Scientist: The site on this target mixes two kinds of chemistry. Greasy side chains such as Leu13, Met21 and Leu43 sit among charged ones: Lys7, Glu12, Lys17 and Lys20. A binder has to cover the first without stranding the second. The target is a Cro/Cl family transcriptional regulator from a Gammaproteobacteria bacterium, and the binder is a nanobody. Both chains are numbered sequentially from their first residue.

Target: MQGVPLKQLVAELGPAKVGKMLGVSHQGITKAVEAGRDIVITLLSDGKAKGVERSEFPKAKKKAAPD

Starting binder, the first reference: QVQLVETGGGLVQAGGSLRLSCVASGGSISEYGMGWFRQAPGKERDFVAGINEDGSSTYYQDSVKGRFTISRDNAKNTVYLQMNSLKPEDTAVYYCKALRLDSSRPLRLTEVWGRGTLVTVSS

Here is the predicted structure of the unmutated complex.
């Protein structure tokens, strides 16, 4: 199966099922979709799922980790 | 294997409504998530709306939110797209898609597409 955008996968399977695929909470999945993150999900040959996020270069704003 | 056939497309004036149906055969859609996609001439196929297997979760592209409603009737093996307040920009071929996650090892996605139905919205 070729890569599928996260939003599309969540729209069809729901955030809980996608969360189980990726080992991520369903809240984390929902937030990523709501933020419009450009993430593509791939099923790997070892039976795991992986997400790859694309981001623009150069970044418009630097993000600093808060304390 | 599941086969999908869309119906309900046609010509409608801007501001009008259409209801698309996607009828499955060759298997039940009860274990499938379902989606509607559309492709306007010269453009890529875009997501429109999705619904999980029991209907507890729905999602919409922002441009159709509030105007389109996806629903399913698993007993009739059918998924619907109610399209209200149609705009010329909604003109496209609309496709139904079924998606099942096989959670056994290894993970597998089973994907089925319908043939499409044309929706034309005139101004």
């Amino acid at each position: 199966m070729q890569g599928v955008p996260l939003k599309q996968l969540v729209a069809e399977l729901g955030p809980a099922k996608v969360g189980k695929m990726l080992g991520v909470s369903h809240q984390g999945i929902t937030k990523a979709v709501e933020a419009g993150r450009d993430i593509v999900i791939t099923l790997l040959s070892d039976g795991k799922a992986k997400g790859v996020e694309r981001s623009e270069f150069p970044k418009a704003k630097k993000k600093a980790a808060p304390d | 294997q599941v086969q999908l056939v869309e119906t309900g497309g046609g010509l409608v004036q801007a501001g009008g409504s259409l209801r698309l149906s996607c009828v499955a055969s060759g298997g039940s859609i009860s274990e499938y998530g379902m989606g509607w996609f559309r492709q306007a001439p010269g453009k890529e196929r875009d997501f429109v709306a999705g619904i999980n297997e029991d209907g507890s979760s729905t999602y919409y592209q922002d441009s159709v939110k509030g105007r389109f409603t996806i629903s399913r009737d698993n007993a009739k093996n059918t998924v619907y797209l109610q399209m209200n307040s149609l705009k010329p920009e909604d003109t496209a071929v609309y496709y139904c898609k079924a998606l099942r996650l096989d959670s056994s090892r290894p993970l597998r996605l089973t994907e089925v597409w319908g043939r499409g139905t044309l929706v034309t919205v005139s101004s």

Colleague: Keep one caution in view: the structures and the outcomes are all computed from modelled interfaces, and none of this is measured. Whether any of these designs binds is unknown.

Scientist: The first candidate is E53L, in the binder's CDR2. How does it fare?

Colleague: It is inferior by the score, so the reference stays. In the reference, binder Glu53 forms a salt bridge with target Lys17. Leucine has no charge to offer that lysine, which probably explains the drop. The model gives no dependable placement for the new side chain.

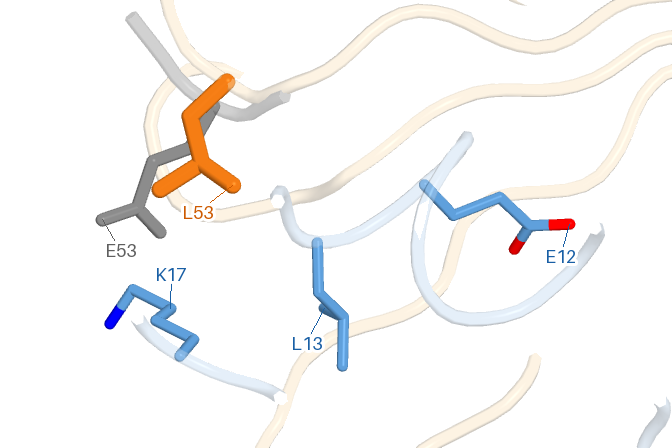
Close-up of E53L, with the old side chain in gray, the new one in orange and target residues Glu12, Leu13 and Lys17 in blue. Each close-up shows one of several predicted models, with close polar atoms joined by dashes; only those that persist from model to model count as bonds in the text.

Scientist: Next is G50F/I51K/K97N/L99W, two edits in CDR2 and two in CDR3.

Colleague: Predicted affinity is lower. Binder Lys97 packs against target Glu12 and pairs with its charge, while Leu99 covers Glu12 and Leu13. Ile51 holds target Ala11 backbone to backbone, and Gly50 only grazes that residue. Asparagine cannot replace the charge of Lys97, a likely cost, but the four edits can't be separated, and the variant's own contacts are unclear.

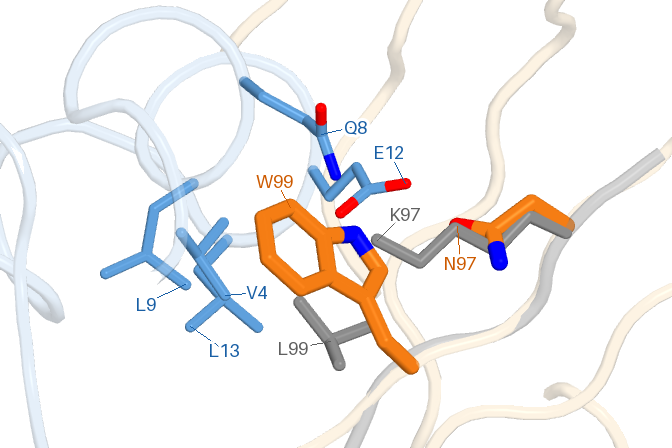
Close-up of K97N/L99W laid onto the reference's pose, with target residues Val4, Gln8, Leu9, Glu12 and Leu13.

Scientist: And G33K/G35A/K97P, with two edits in CDR1 and one in CDR3?

Colleague: This one underperforms in silico, and the reference is unchanged. Gly33 and Gly35 touch target Glu12 only lightly, whereas Lys97 makes the salt bridge to it. Proline gives up that charge. A new lysine at 33 might have compensated in principle, but the modelled pose is too uncertain to show whether it reaches Glu12.

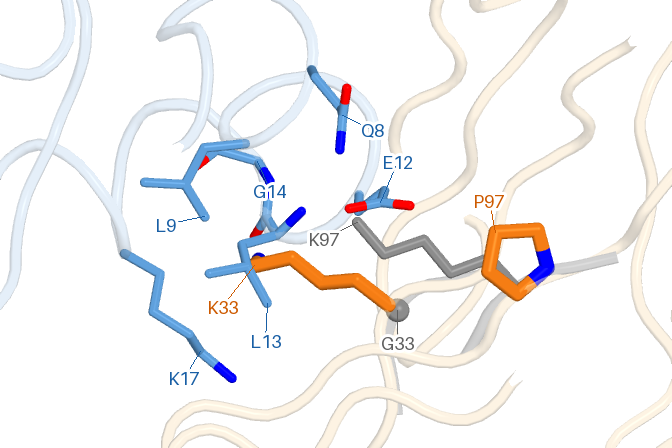
Close-up of G33K/K97P laid onto the reference's pose, with target residues Gln8, Leu9, Glu12, Leu13, Gly14 and Lys17.

Scientist: Then G33N/R105D/L107S, one edit in CDR1 and two in CDR3.

Colleague: It is computed to be unfavorable. Binder Leu107 packs on target Leu43 and Gly47, and serine is smaller and polar, so lost greasy cover is a reasonable suspect. Arg105 has no lasting contact to lose and Gly33 has little. No reliable pose emerges for the variant, so the blame stays shared.

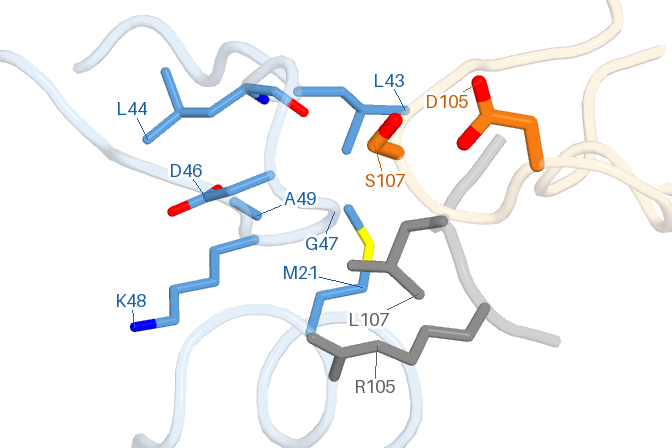
Close-up of R105D/L107S laid onto the reference's pose, with target residues Met21, Leu43, Leu44, Asp46, Gly47, Lys48 and Ala49.

Scientist: Now a single edit in CDR2: Y59I.

Colleague: Predicted affinity is higher, and Y59I is carried forward in the new reference. Binder Tyr59 packs on target Val10 and Ala11. Isoleucine keeps both and adds contact with Lys7. A compact, wholly greasy side chain seems to suit this patch better than a large ring with a polar hydroxyl.

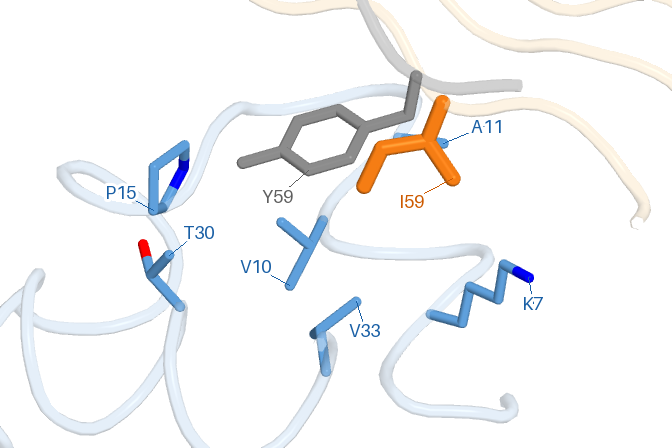
Close-up of Y59I, with target residues Lys7, Val10, Ala11, Pro15, Thr30 and Val33.

Scientist: On that background, G33A/G50L/K97Y/L101F, spanning all three CDRs.

Colleague: It is predicted to destabilize the complex, by a large margin. Lys97 again gives up its charge pairing with target Glu12, here to an uncharged tyrosine. Leu101, which packs on Leu13 and Met21, becomes a bulkier phenylalanine, and the two glycines gain side chains. Any of these could hurt, and without a trustworthy pose the contacts don't say which does.

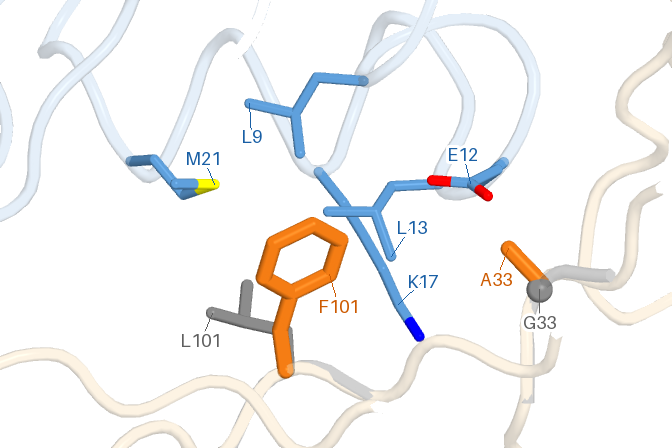
Close-up of G33A/L101F laid onto the reference's pose, with target residues Leu9, Glu12, Leu13, Lys17 and Met21.

Scientist: What about E53K/S57R/L109K, two in CDR2 and one in CDR3?

Colleague: Far inferior by the score; the reference holds. Glu53 pairs with target Lys17, so a lysine there would set like charge against like. Leu109 packs on Met1 and Leu43, greasy company for a charged replacement. Ser57 has only light contacts around Gly14 and Pro15. Charge mismatch is the likely theme, though the edits aren't isolated and the new pose is unresolved.

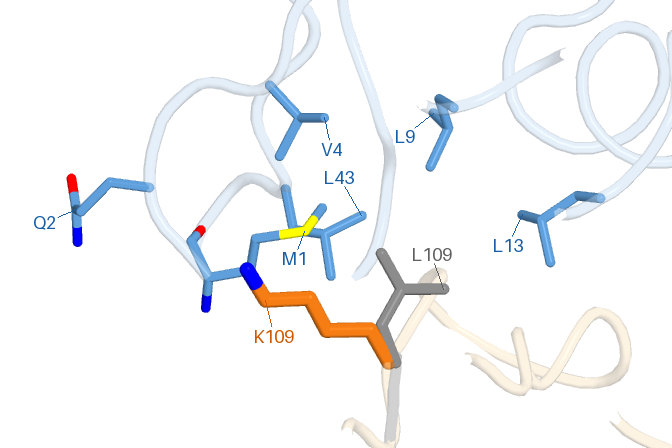
Close-up of L109K laid onto the reference's pose, with target residues Met1, Gln2, Val4, Leu9, Leu13 and Leu43.

Scientist: G33N/I51E/R108K, one edit in each CDR?

Colleague: It underperforms badly in silico. Ile51 makes a backbone-to-backbone hydrogen bond with target Ala11, while Gly33 and Arg108 have only slight contact, with Glu12 and Leu43 respectively. R108K keeps the positive charge, so it looks the mildest change. Beyond that, the contacts don't explain the size of the loss, because the variant has no well-defined pose.

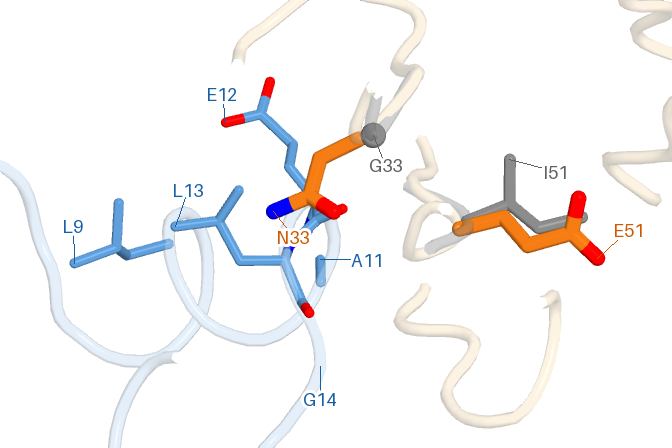
Close-up of G33N/I51E laid onto the reference's pose, with target residues Leu9, Ala11, Glu12, Leu13 and Gly14.

Scientist: S57T/L101T/R108T/L109F, then: one edit in CDR2, three in CDR3.

Colleague: The set is computed to be favorable, and all four edits join the reference. Thr57 now packs properly on target Gly14 and Pro15. Phe109 keeps Met1 and Leu43 and adds Met21, while Thr101 keeps Leu13 but lets Met21 go. Thr108 makes no lasting contact. Elsewhere, Asn52 gains a backbone hydrogen bond with Ala11 and packing on Gly14, and Leu107 trades Gly47 and Lys48 for Met21. The larger aromatic ring at 109 plausibly helps cover the greasy patch, but the gain belongs to the set.

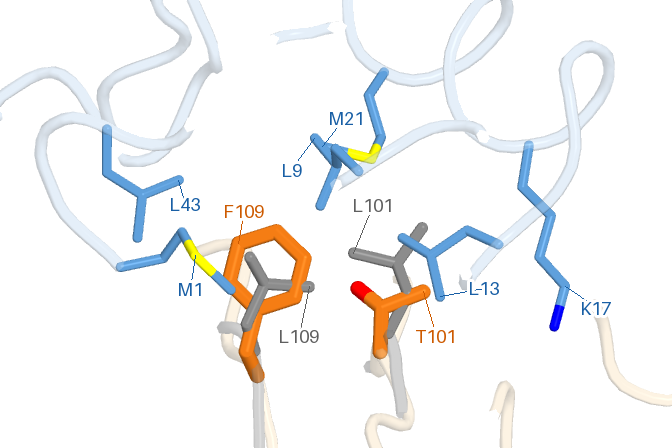
Close-up of L101T/L109F, with target residues Met1, Leu9, Leu13, Lys17, Met21 and Leu43.

Scientist: L99I swaps one greasy CDR3 residue for another of the same size. Does that matter?

Colleague: Yes, predicted affinity is lower, and Leu99 stays. Leucine packs on target Glu12 and Leu13; isoleucine keeps only Glu12. A backbone hydrogen bond between binder Leu107 and target Gly47 also disappears. Since size and greasiness barely change, the side chain's branching is the probable culprit.

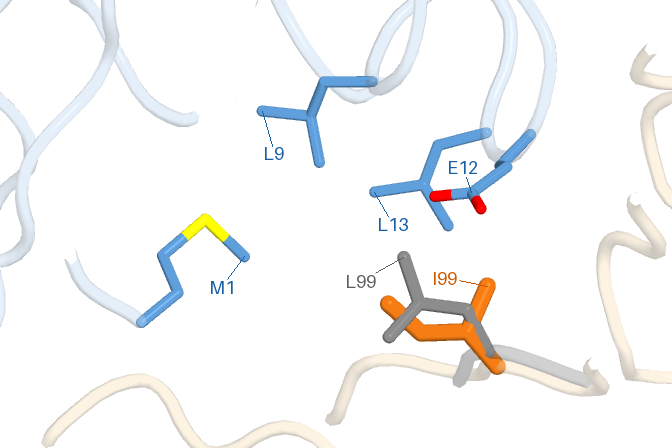
Close-up of L99I, with target residues Met1, Leu9, Glu12 and Leu13.

Scientist: K97Y/P106Q/F109W, all in CDR3?

Colleague: It is predicted to destabilize the complex strongly. Lys97 loses its charge partnership with target Glu12, a likely contributor. Phe109 packs on Met1, Met21 and Leu43, and tryptophan is greasy too but larger. Pro106 merely brushes Gly47. The model can't place the variant with confidence, so the shares remain unknown.

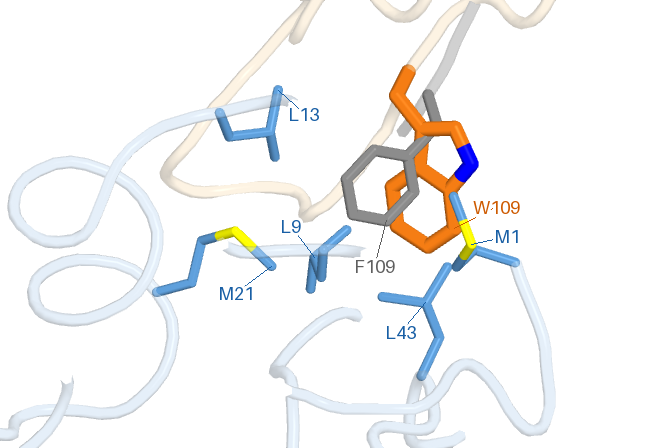
Close-up of F109W laid onto the reference's pose, with target residues Met1, Leu9, Leu13, Met21 and Leu43.

Scientist: G35A/I51V/L99V makes small changes in all three CDRs.

Colleague: The trio is inferior by the score, and the reference is kept. Val51 preserves the backbone bond to target Ala11, and Ala35 still only skims Glu12. Val99 holds Glu12 but loses Leu13, as isoleucine does. New packing by Thr57 on Val10, Leu107 on Gly47 and Phe109 on Leu13 doesn't make up the difference, and Leu107's backbone bond to Gly47 is lost. The shorter side chain at 99 is a plausible cause, not a proven one.

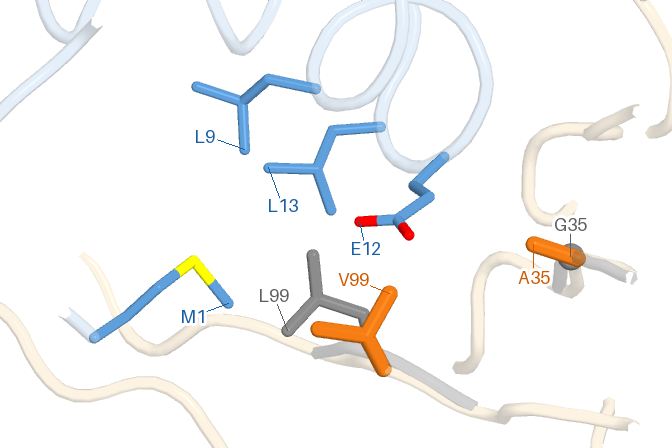
Close-up of G35A/L99V, with target residues Met1, Leu9, Glu12 and Leu13.

Scientist: I59Y puts the starting tyrosine back in CDR2, on the current background.

Colleague: That is computed to be strongly unfavorable, so Ile59 stays. Tyrosine keeps target Val10 and Ala11 and reaches Val33, but drops Lys7. Asn52 also loses its backbone bond to Ala11 and its packing on Gly14. The bulkier, partly polar ring appears to disturb its neighborhood. As a lone edit, this one does isolate the position.

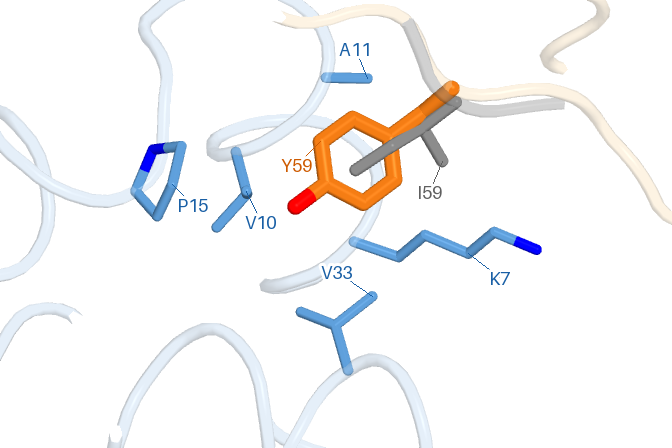
Close-up of I59Y, with target residues Lys7, Val10, Ala11, Pro15 and Val33.

Scientist: I51V/N52D/T57I/L99A, three edits in CDR2 and one in CDR3?

Colleague: It falls far behind the reference in silico. Leu99 covers target Glu12 and Leu13, and alanine is too small to cover as much. Asn52 packs on Leu13 and Gly14, and aspartate brings a negative charge there. Thr57 sits on Gly14 and Pro15. Lost bulk at 99 is a fair suspicion, but the pose is undefined and the edits are entangled.

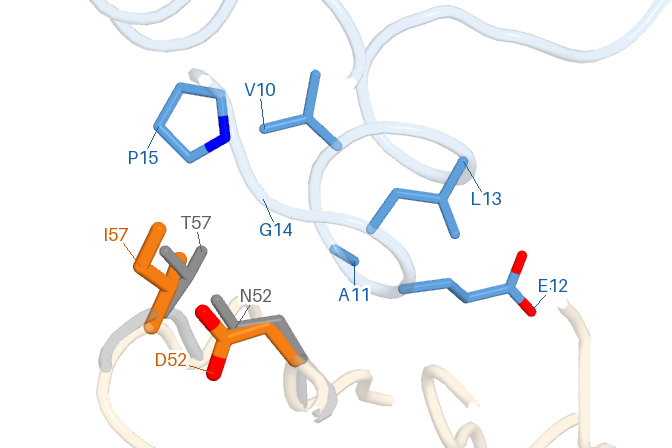
Close-up of N52D/T57I laid onto the reference's pose, with target residues Val10, Ala11, Glu12, Leu13, Gly14 and Pro15.

Scientist: And T57I/I59V/L99G, again across CDR2 and CDR3?

Colleague: Predicted affinity is much lower. Glycine removes the Leu99 side chain that packs on target Glu12 and Leu13, which probably costs most of that cover. Val59 is slightly smaller than the isoleucine that touches Lys7, Val10 and Ala11, and Ile57 replaces the threonine on Gly14 and Pro15. The new contacts can't be read, so neither CDR2 edit can be judged alone.

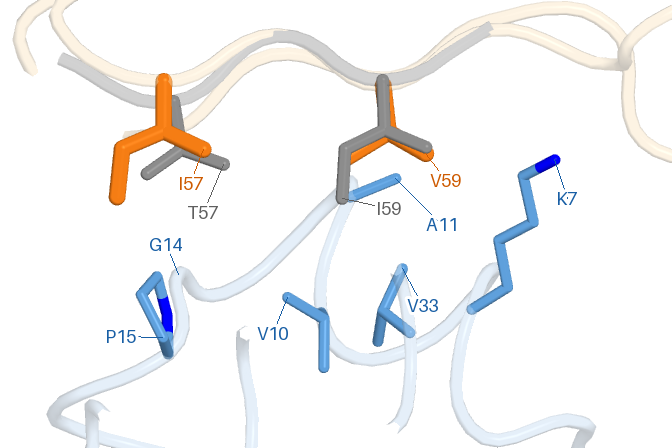
Close-up of T57I/I59V laid onto the reference's pose, with target residues Lys7, Val10, Ala11, Gly14, Pro15 and Val33.

Scientist: E31D/S103D/R105G, one edit in CDR1 and two in CDR3.

Colleague: This candidate outperforms the reference in silico, and its three edits are adopted. Asp103 forms a salt bridge with target Lys20, where serine had no lasting contact. Positions 31 and 105 have none before or after. The new charge pair is the natural explanation, though no variant tests it alone.

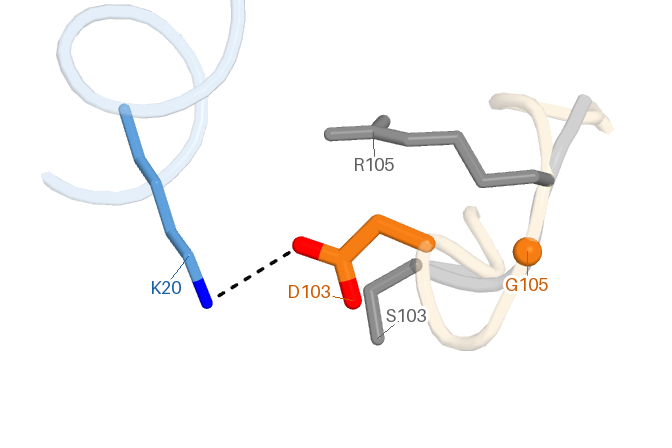
Close-up of S103D/R105G, with target residue Lys20.

Scientist: So where does the reference end up?

Colleague: This last reference is the best design overall, predicted to be far better than the start, with a modelled interface of moderate confidence. It carries E31D/S57T/Y59I/L101T/S103D/R105G/R108T/L109F.

Final binder: QVQLVETGGGLVQAGGSLRLSCVASGGSISDYGMGWFRQAPGKERDFVAGINEDGSTTIYQDSVKGRFTISRDNAKNTVYLQMNSLKPEDTAVYYCKALRTDDSGPLTFTEVWGRGTLVTVSS

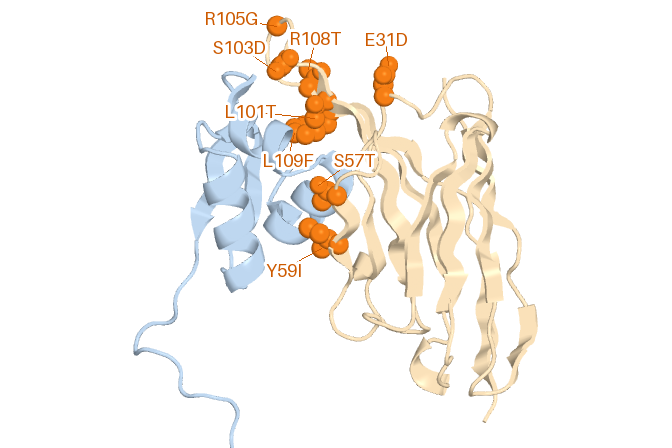
The whole final complex, with the target in pale blue, the binder in pale orange and the side chains that differ from the start as orange spheres.

Scientist: What, then, does this target want from a binder?

Colleague: The predictions favor matching its charges. Keep an acid at binder 53 for target Lys17 and a lysine at 97 for Glu12; every candidate that changes either one falls back, though only E53L is tested alone. An acid at 103 for Lys20 looks promising.

Scientist: And the greasy part?

Colleague: Position 59 gives the clearest lesson: isoleucine is favored over tyrosine in both directions. At 99, keep leucine, which reaches Leu13; isoleucine alone is worse, and smaller residues fail in company. Phenylalanine at 109 and threonine at 57 arrive in a winning set, so their separate worth is open. Leucine at 107 covers Leu43, and its one polar replacement, serine, sits in a losing set.

Scientist: What should a designer avoid?

Colleague: Uncharged or like-charged residues facing the target's lysines, and lysine at 109 in the greasy patch. Be wary, too, of adding side chains at glycines 33 and 50: every set that does so loses, although none isolates them. At 51, the backbone bond to Ala11 survives valine, so the contact there doesn't depend on isoleucine itself.